Designing a minibinder against a hydrogenase maturation protease

A histidine sits on a loop at the edge of the site we are studying, beside an aspartate and a patch of helical leucines. The target is a hydrogenase maturation protease from unclassified Bdellovibrionales, possibly one domain of it. Nothing here is measured experimentally: structures and binding effects alike are computational predictions.

Target sequence: MKSRYLVGIGNYSMGDDGIGLRIAEHIAQAKLNSDFDVIEIGNHGLDLLSYLNEDVEKMLWVDCVPTGRAPGETIFFAPEDVESVKKLSGSEGVSPTTHEGDMLQILNLARSLGQHIPKIRVMGIEPEIVAPQMVLSKTLEARFPELVNEAIRQIRDESW

Starting binder: MKKLSKSEFRSRLLKFLPRARRNGGTPEDFLDLLDLVDRASDSEIRNKLFPLIYSFFDSRIRQ

The two are predicted to dock like this:
């Protein structure tokens, strides 16, 4: 049986940039992942390389993505489209994270290595506050249960 | 120095990374990764991997 991975991405110490990690952590701690696995990728993007193989059916990447939408809003896209999505916010907008760039570079490396690339969908979450703090913004905190449920729905969705 | 084929390099890299994570990304691990990268026969692989090495070690070394 092939695995499905919910991948939390971000940085716990940078406010809403930690949202993907916090969603992944909550799902694992609450044991809501009976039919998929959860991994956390912080500043160690190369670890993703170990999960890119034929035994993986698909991955949902849950990450903070500034796109110029309302805080807490979600957008879904393929990793290859990340630069197009982020261009909507402008290059000098909210302090964008570098996580998506690293993750795309890792996919490019994996392709050069001849690794199997599973199906990947990004669940991008619009930040309100990306700054040195160990807590989410009030906006993302209020939306947290909805975001958790949406992430679970997406990794279980059979249409992709 | 004899270069590794793509499949040999991939195998070594995929075994190395989890081990380095378990060990905490020591200075010895850093040097071992640099040596492994030099053995990649494909320059595209080396070029793509070099920028990612810093991120792999920097967050642990700095913290």

The binder has 63 residues and meets the target with its first and third helices. Its Arg21 lies against that histidine, target His44, and forms a salt bridge with target Asp47. Its hydrophobic face covers target Leu46, Leu49, Leu109 and Leu113. Mutations are always in the binder, and each mutant is built from and compared with the best design so far, the incumbent.

We begin with Lys48 to Arg, Leu49 to Thr and Phe56 to Ile. Per the model, these mutations probably lower affinity greatly, and no reliable binding pose emerges. In the third helix, Lys48 hydrogen-bonds to target Ser112, while binder Leu49 and Phe56 cover target Leu46. Threonine and isoleucine are smaller and branch near the backbone, so they may leave that leucine poorly covered.

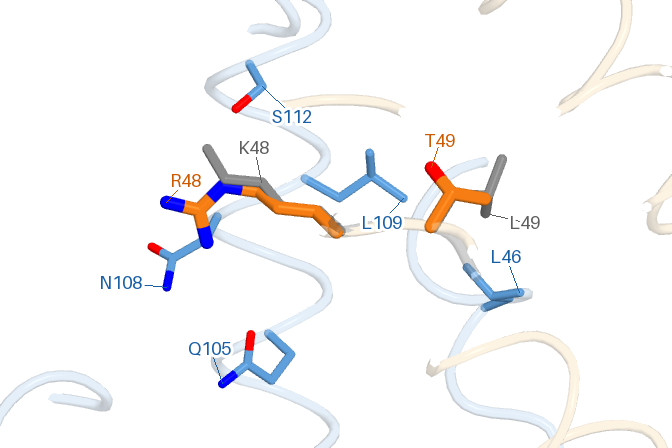
Lys48 to Arg and Leu49 to Thr near target Leu46, Leu109 and Ser112, with old side chains gray, new ones orange and target residues blue. Each close-up shows one of several predicted models, with close polar atoms joined by dashes; the text counts only contacts that most of the models share.

Following Lys6 to Arg and Ser55 to Ala, the target is predicted to be bound far worse than by the incumbent. Lys6, in the first helix, rests on target Leu113, and Ser55, in the third, only grazes target Asn43. The mutant's placement is uncertain, and these modest contacts do not explain so large a loss.

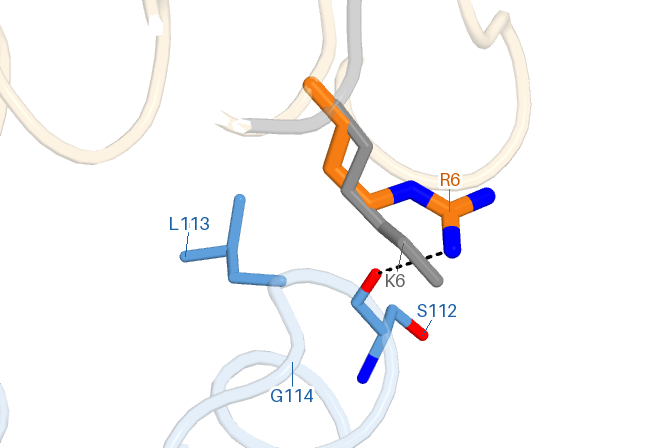
Lys6 to Arg beside target Ser112, Leu113 and Gly114.

Owing to Phe56 to Tyr and Arg60 to Phe, the modelled complex strengthens. Tyrosine keeps the ring against target Leu46 and adds a hydrogen bond to target Asp47, a natural partner for its hydroxyl. Position 60 makes no lasting contact before or after, but binder Ser59 now meets target His44. The new hydrogen bond is a plausible cause, though untested alone. Both mutations enter the incumbent.

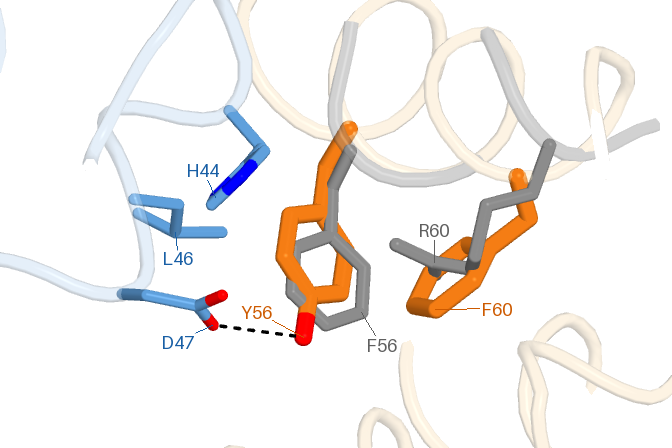
Phe56 to Tyr and Arg60 to Phe with target His44, Leu46 and Asp47.

Next come Lys6 to Arg and Arg21 to His, which probably lower affinity sharply, per the model, leaving no dependable pose. Histidine is shorter than arginine and mostly uncharged, so it is unlikely to preserve the salt bridge to target Asp47. The change at position 6, beside target Leu113, may also contribute.

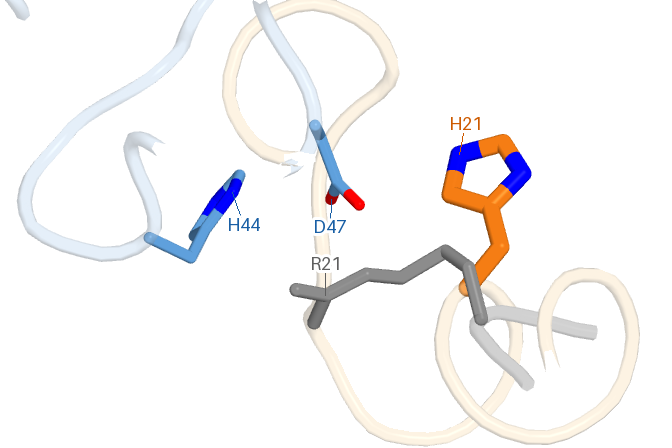
Arg21 to His near target His44 and Asp47, overlaid on the earlier design's pose.

With Lys6 to Arg and Phe30 to Glu, the target is expected to be bound much more weakly, again without a settled pose. Phe30 lies in the second helix and has no regular contact with the target. A charge there might disturb the binder's own fold, but Arg6 is by now a recurring suspect.

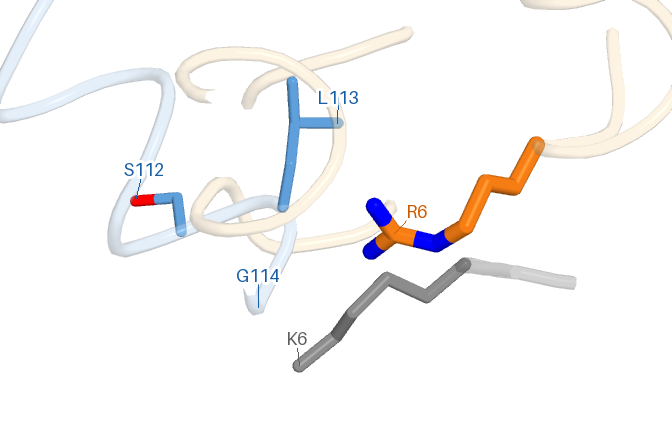
Lys6 to Arg near target Ser112, Leu113 and Gly114, overlaid on the earlier design's pose.

Owing to Leu14 to Thr and Tyr56 to Asn, the predicted complex weakens greatly and loses its defined arrangement. Leu14, in the first helix, touches target Leu49, and Tyr56 engages target Leu46 and Asp47. Both replacements are smaller and more polar, which plausibly strips hydrophobic cover from the target's leucines.

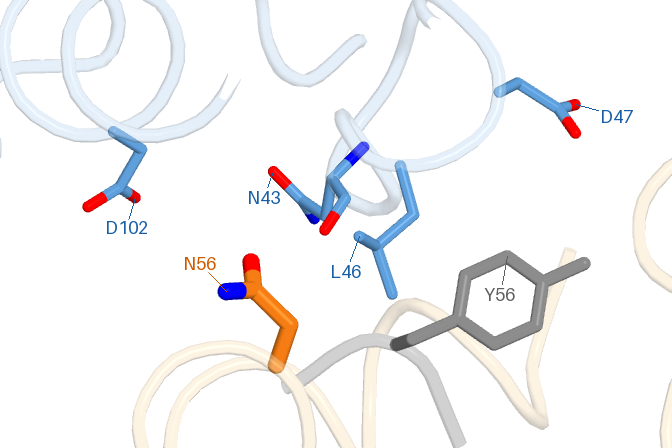
Tyr56 to Asn among target Asn43, Leu46, Asp47 and Asp102.

Per the model, Ile45 to Ser and Ser59 to Val probably reduce affinity severely, and the binder cannot be placed with confidence. Ile45 sits against target Ser112 and Leu113, which a small polar serine would cover poorly. Further along the third helix, branched valine may crowd target His44 where Ser59 fits.

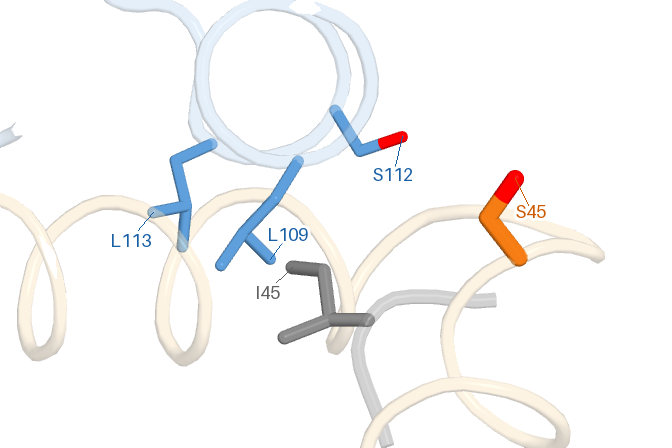
Ile45 to Ser near target Leu109, Ser112 and Leu113, overlaid on the earlier design's pose.

Following Arg10 to Phe and Lys48 to Met, predicted binding is far worse than the incumbent's. Phe10 still touches target Leu113 and Gln115 but lacks arginine's hydrogen bond to the Leu113 backbone. Met48 keeps target Leu109 while losing Asn108 and Ser112. Binder Leu14 gains target Ser50, but binder Leu17 leaves target Leu49, and binder Leu49 leaves target Leu46. This rearrangement suggests that the bulky ring may shift the whole interface.

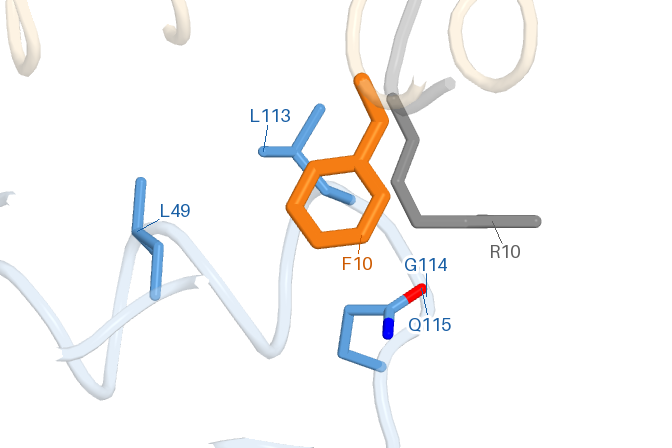
Arg10 to Phe with target Leu49, Leu113, Gly114 and Gln115.

Owing to Arg10 to Met, Leu52 to Phe and Ser55 to Phe, the computed complex weakens drastically, with no trustworthy pose. Methionine cannot donate Arg10's hydrogen bond. Binder Leu52 fits against target Gln105 and Ile106, and Ser55 skims target Asp102, so two rings on neighbouring helical turns may be more than this surface can accommodate.

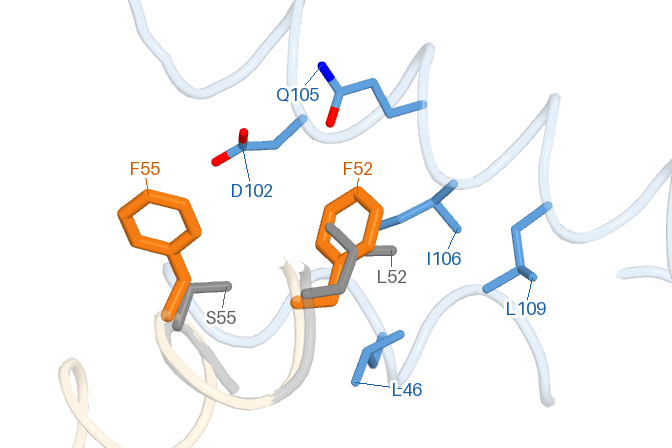
Leu52 to Phe and Ser55 to Phe near target Leu46, Asp102, Gln105 and Ile106.

Per the model, Leu14 to Arg and Arg21 to Lys probably cost a great deal of affinity. Arg14 trades hydrophobic contact with target Leu49 for a hydrogen bond to its backbone. Lys21 keeps the salt bridge to target Asp47 but no longer lies against target His44. The polar contacts apparently fail to make up for the lost packing.

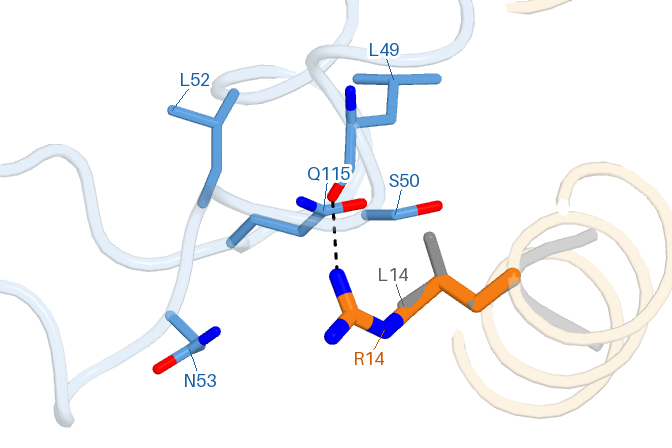
Leu14 to Arg near target Leu49, Ser50, Asn53 and Gln115.

After Ser55 to Ala and Ser59 to Ala, the target is predicted to be bound better than by the incumbent. Position 55 gives up its faint touch on target Asp102. Ala59 keeps target His44 and adds target Asn43, and binder Arg21 now packs against target Asp47. Alanine favors helices and has no hydroxyl to bury, which may permit a closer fit. Both mutations are carried forward.

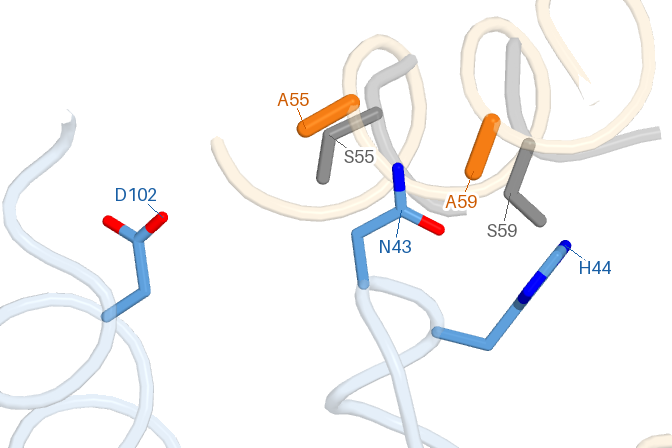
Ser55 to Ala and Ser59 to Ala with target Asn43, His44 and Asp102.

Owing to Phe30 to Glu, Lys48 to Arg and Ala59 to Ser, the modelled complex becomes much weaker and its pose unreliable. Reversing position 59 may loosen the fit at target Asn43, but earlier incumbents tolerate serine there. The charge at position 30, away from the target, and the broad arginine tip near target Asn108 and Ser112 seem likelier causes.

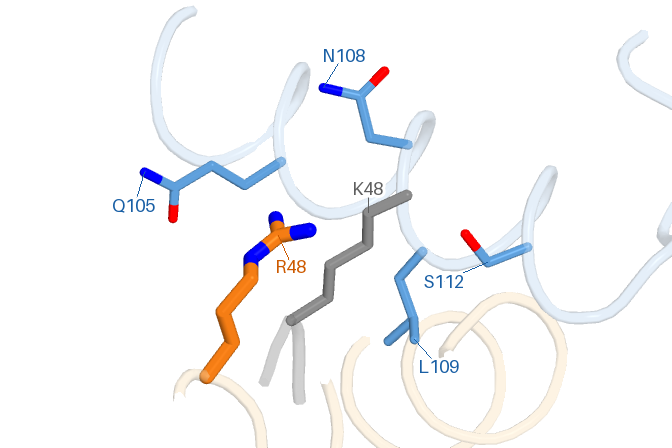
Lys48 to Arg near target Asn108, Leu109 and Ser112, overlaid on the earlier design's pose.

Per the model, Lys6 to Arg and Lys48 to Met probably lower affinity. Arg6 exchanges packing on target Leu113 for a hydrogen bond to the backbone of target Ser112. Met48 lies against target Asn108, Leu109 and Ser112 but cannot retain lysine's hydrogen bond. Binder Ile45 gains target Leu109, while Arg21 packs less closely with target Asp47. Either mutation could be responsible.

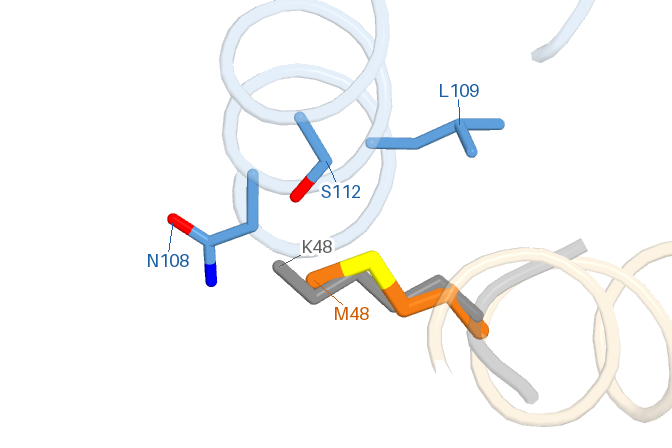
Lys48 to Met with target Asn108, Leu109 and Ser112.

Following Arg10 to Lys and Phe60 to Met, the target is expected to be bound less well. Lys10 stays against target Leu113 and Gln115 without the backbone hydrogen bond. Phe60, which in this incumbent rests on target His44, gives way to a methionine that hardly reaches it, perhaps because a flat ring suits histidine better. Binder Leu17 also loses target Leu49.

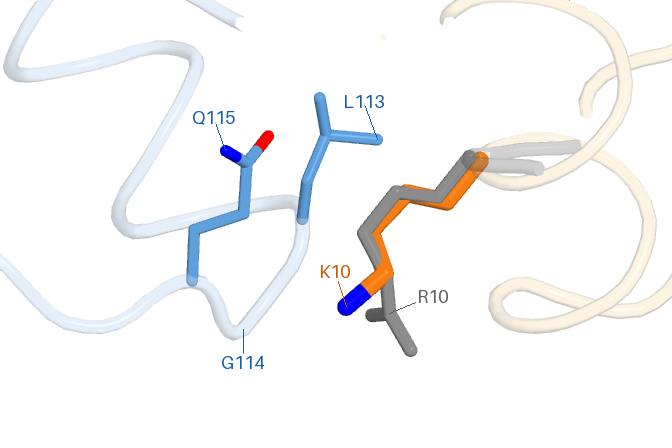
Arg10 to Lys beside target Leu113, Gly114 and Gln115.

With Arg10 to Leu and Glu44 to Gln, the complex is predicted to stay about as strong as before, and the incumbent stands. Leu10 keeps contact with target Leu113 and Gln115, and binder position 44 only brushes target Ser112 in either form. Arginine's hydrogen bond thus appears dispensable when a suitable hydrophobic side chain takes over, so its loss alone is a poor explanation for the earlier results at position 10.

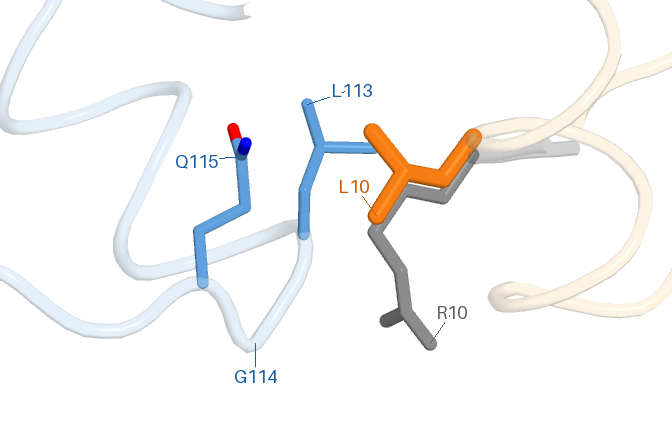
Arg10 to Leu beside target Leu113, Gly114 and Gln115.

Per the model, Arg12 to Glu, Lys48 to Met and Phe50 to Arg probably boost affinity. Met48 keeps target Asn108 and Leu109 while giving up the hydrogen bond to target Ser112, and binder Leu52 gains target Leu109. Positions 12 and 50 make no sustained target contact and may act through the binder's fold or charge. Methionine suits a neighbouring leucine, but it also appears in two mutants predicted to be weaker, so we cannot credit it alone. All three mutations join the incumbent.

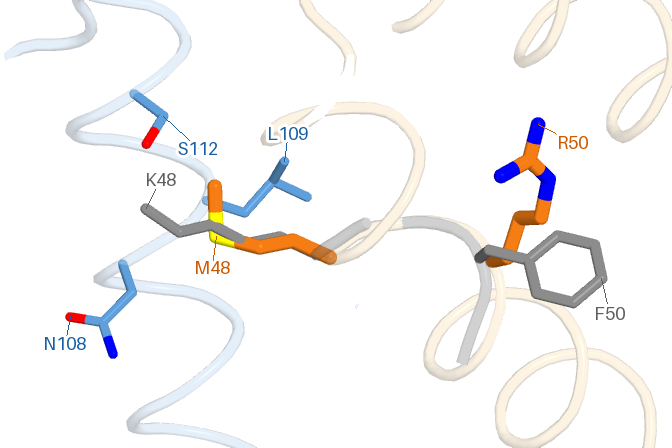
Lys48 to Met and Phe50 to Arg with target Asn108, Leu109 and Ser112.

Following Ala59 to Leu and Gln63 to Phe, predicted binding falls below the incumbent's. Leu59 keeps target His44 but loses target Asn43, and the binder's terminal residue loses its slight contact with target Asn11. Together with the valine mutant, this suggests limited room at position 59.

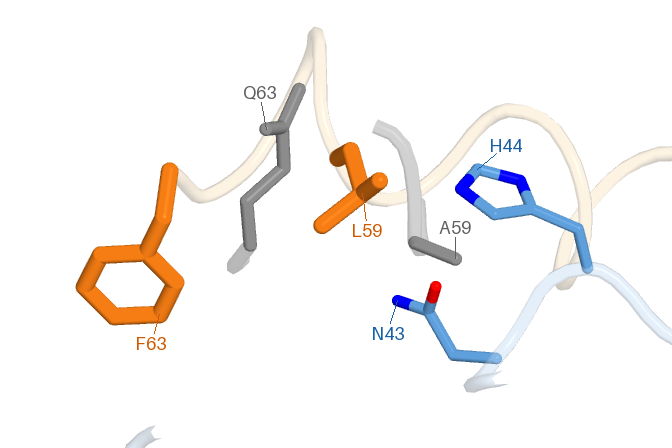
Ala59 to Leu and Gln63 to Phe with target Asn43 and His44.

Owing to Leu49 to Tyr and Phe60 to Tyr, the computed complex weakens greatly, with no credible pose. Binder Leu49 contacts target Leu46 and Leu109, where a large ring with a polar tip would probably fit badly. The added hydroxyl at position 60, beside target His44, may contribute too.

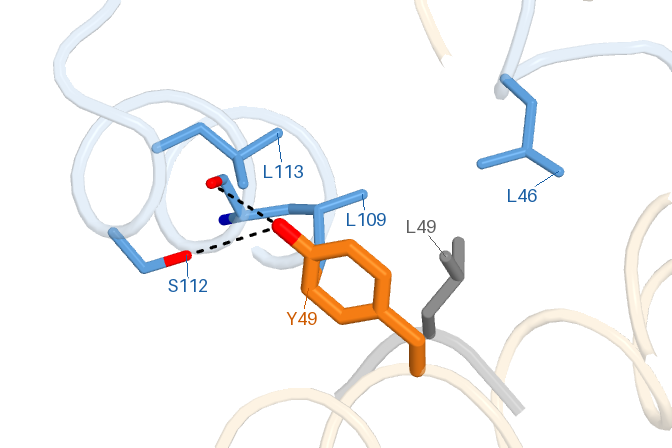
Leu49 to Tyr near target Leu46, Leu109, Ser112 and Leu113.

The best design overall carries Arg12 to Glu, Lys48 to Met, Phe50 to Arg, Ser55 to Ala, Phe56 to Tyr, Ser59 to Ala and Arg60 to Phe. It is predicted to bind far better than the start, through a confidently modelled interface.

Final binder: MKKLSKSEFRSELLKFLPRARRNGGTPEDFLDLLDLVDRASDSEIRNMLRPLIYAYFDAFIRQ

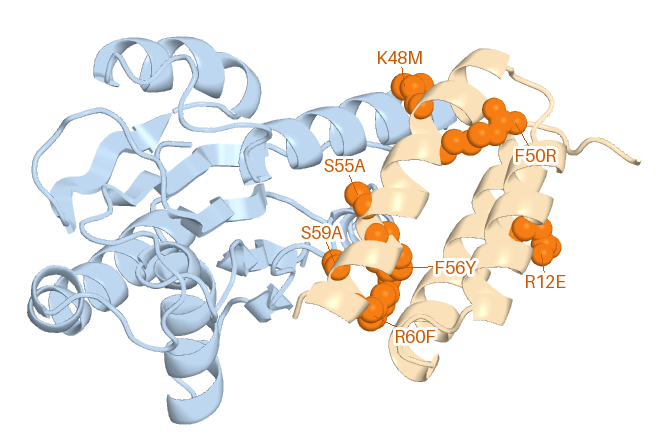
The whole final complex, with the target pale blue, the binder pale orange and side chains that differ from the start as orange spheres.

What does this target want? The predictions favor close hydrophobic cover of its leucines, supplied by binder Phe9, Leu14, Leu17, Ile45, Leu49 and Leu52, with methionine acceptable at 48 in the right company. Around target Asn43, His44 and Asp47, they favor arginine at binder position 21 for the salt bridge, tyrosine at 56 for packing and a hydrogen bond, a small alanine at 59 and phenylalanine at 60, with alanine nearby at 55. Near target Leu113, they favor lysine at binder position 6 and arginine or leucine at 10.

The predictions disfavor mutants with polar replacements at binder positions 14, 45 and 49, rings at 10, 49, 52 and 55, larger side chains at 59, arginine at 6 or 48, or glutamate at 30. Because every mutant combines mutations, these preferences are inferences from the pattern as a whole.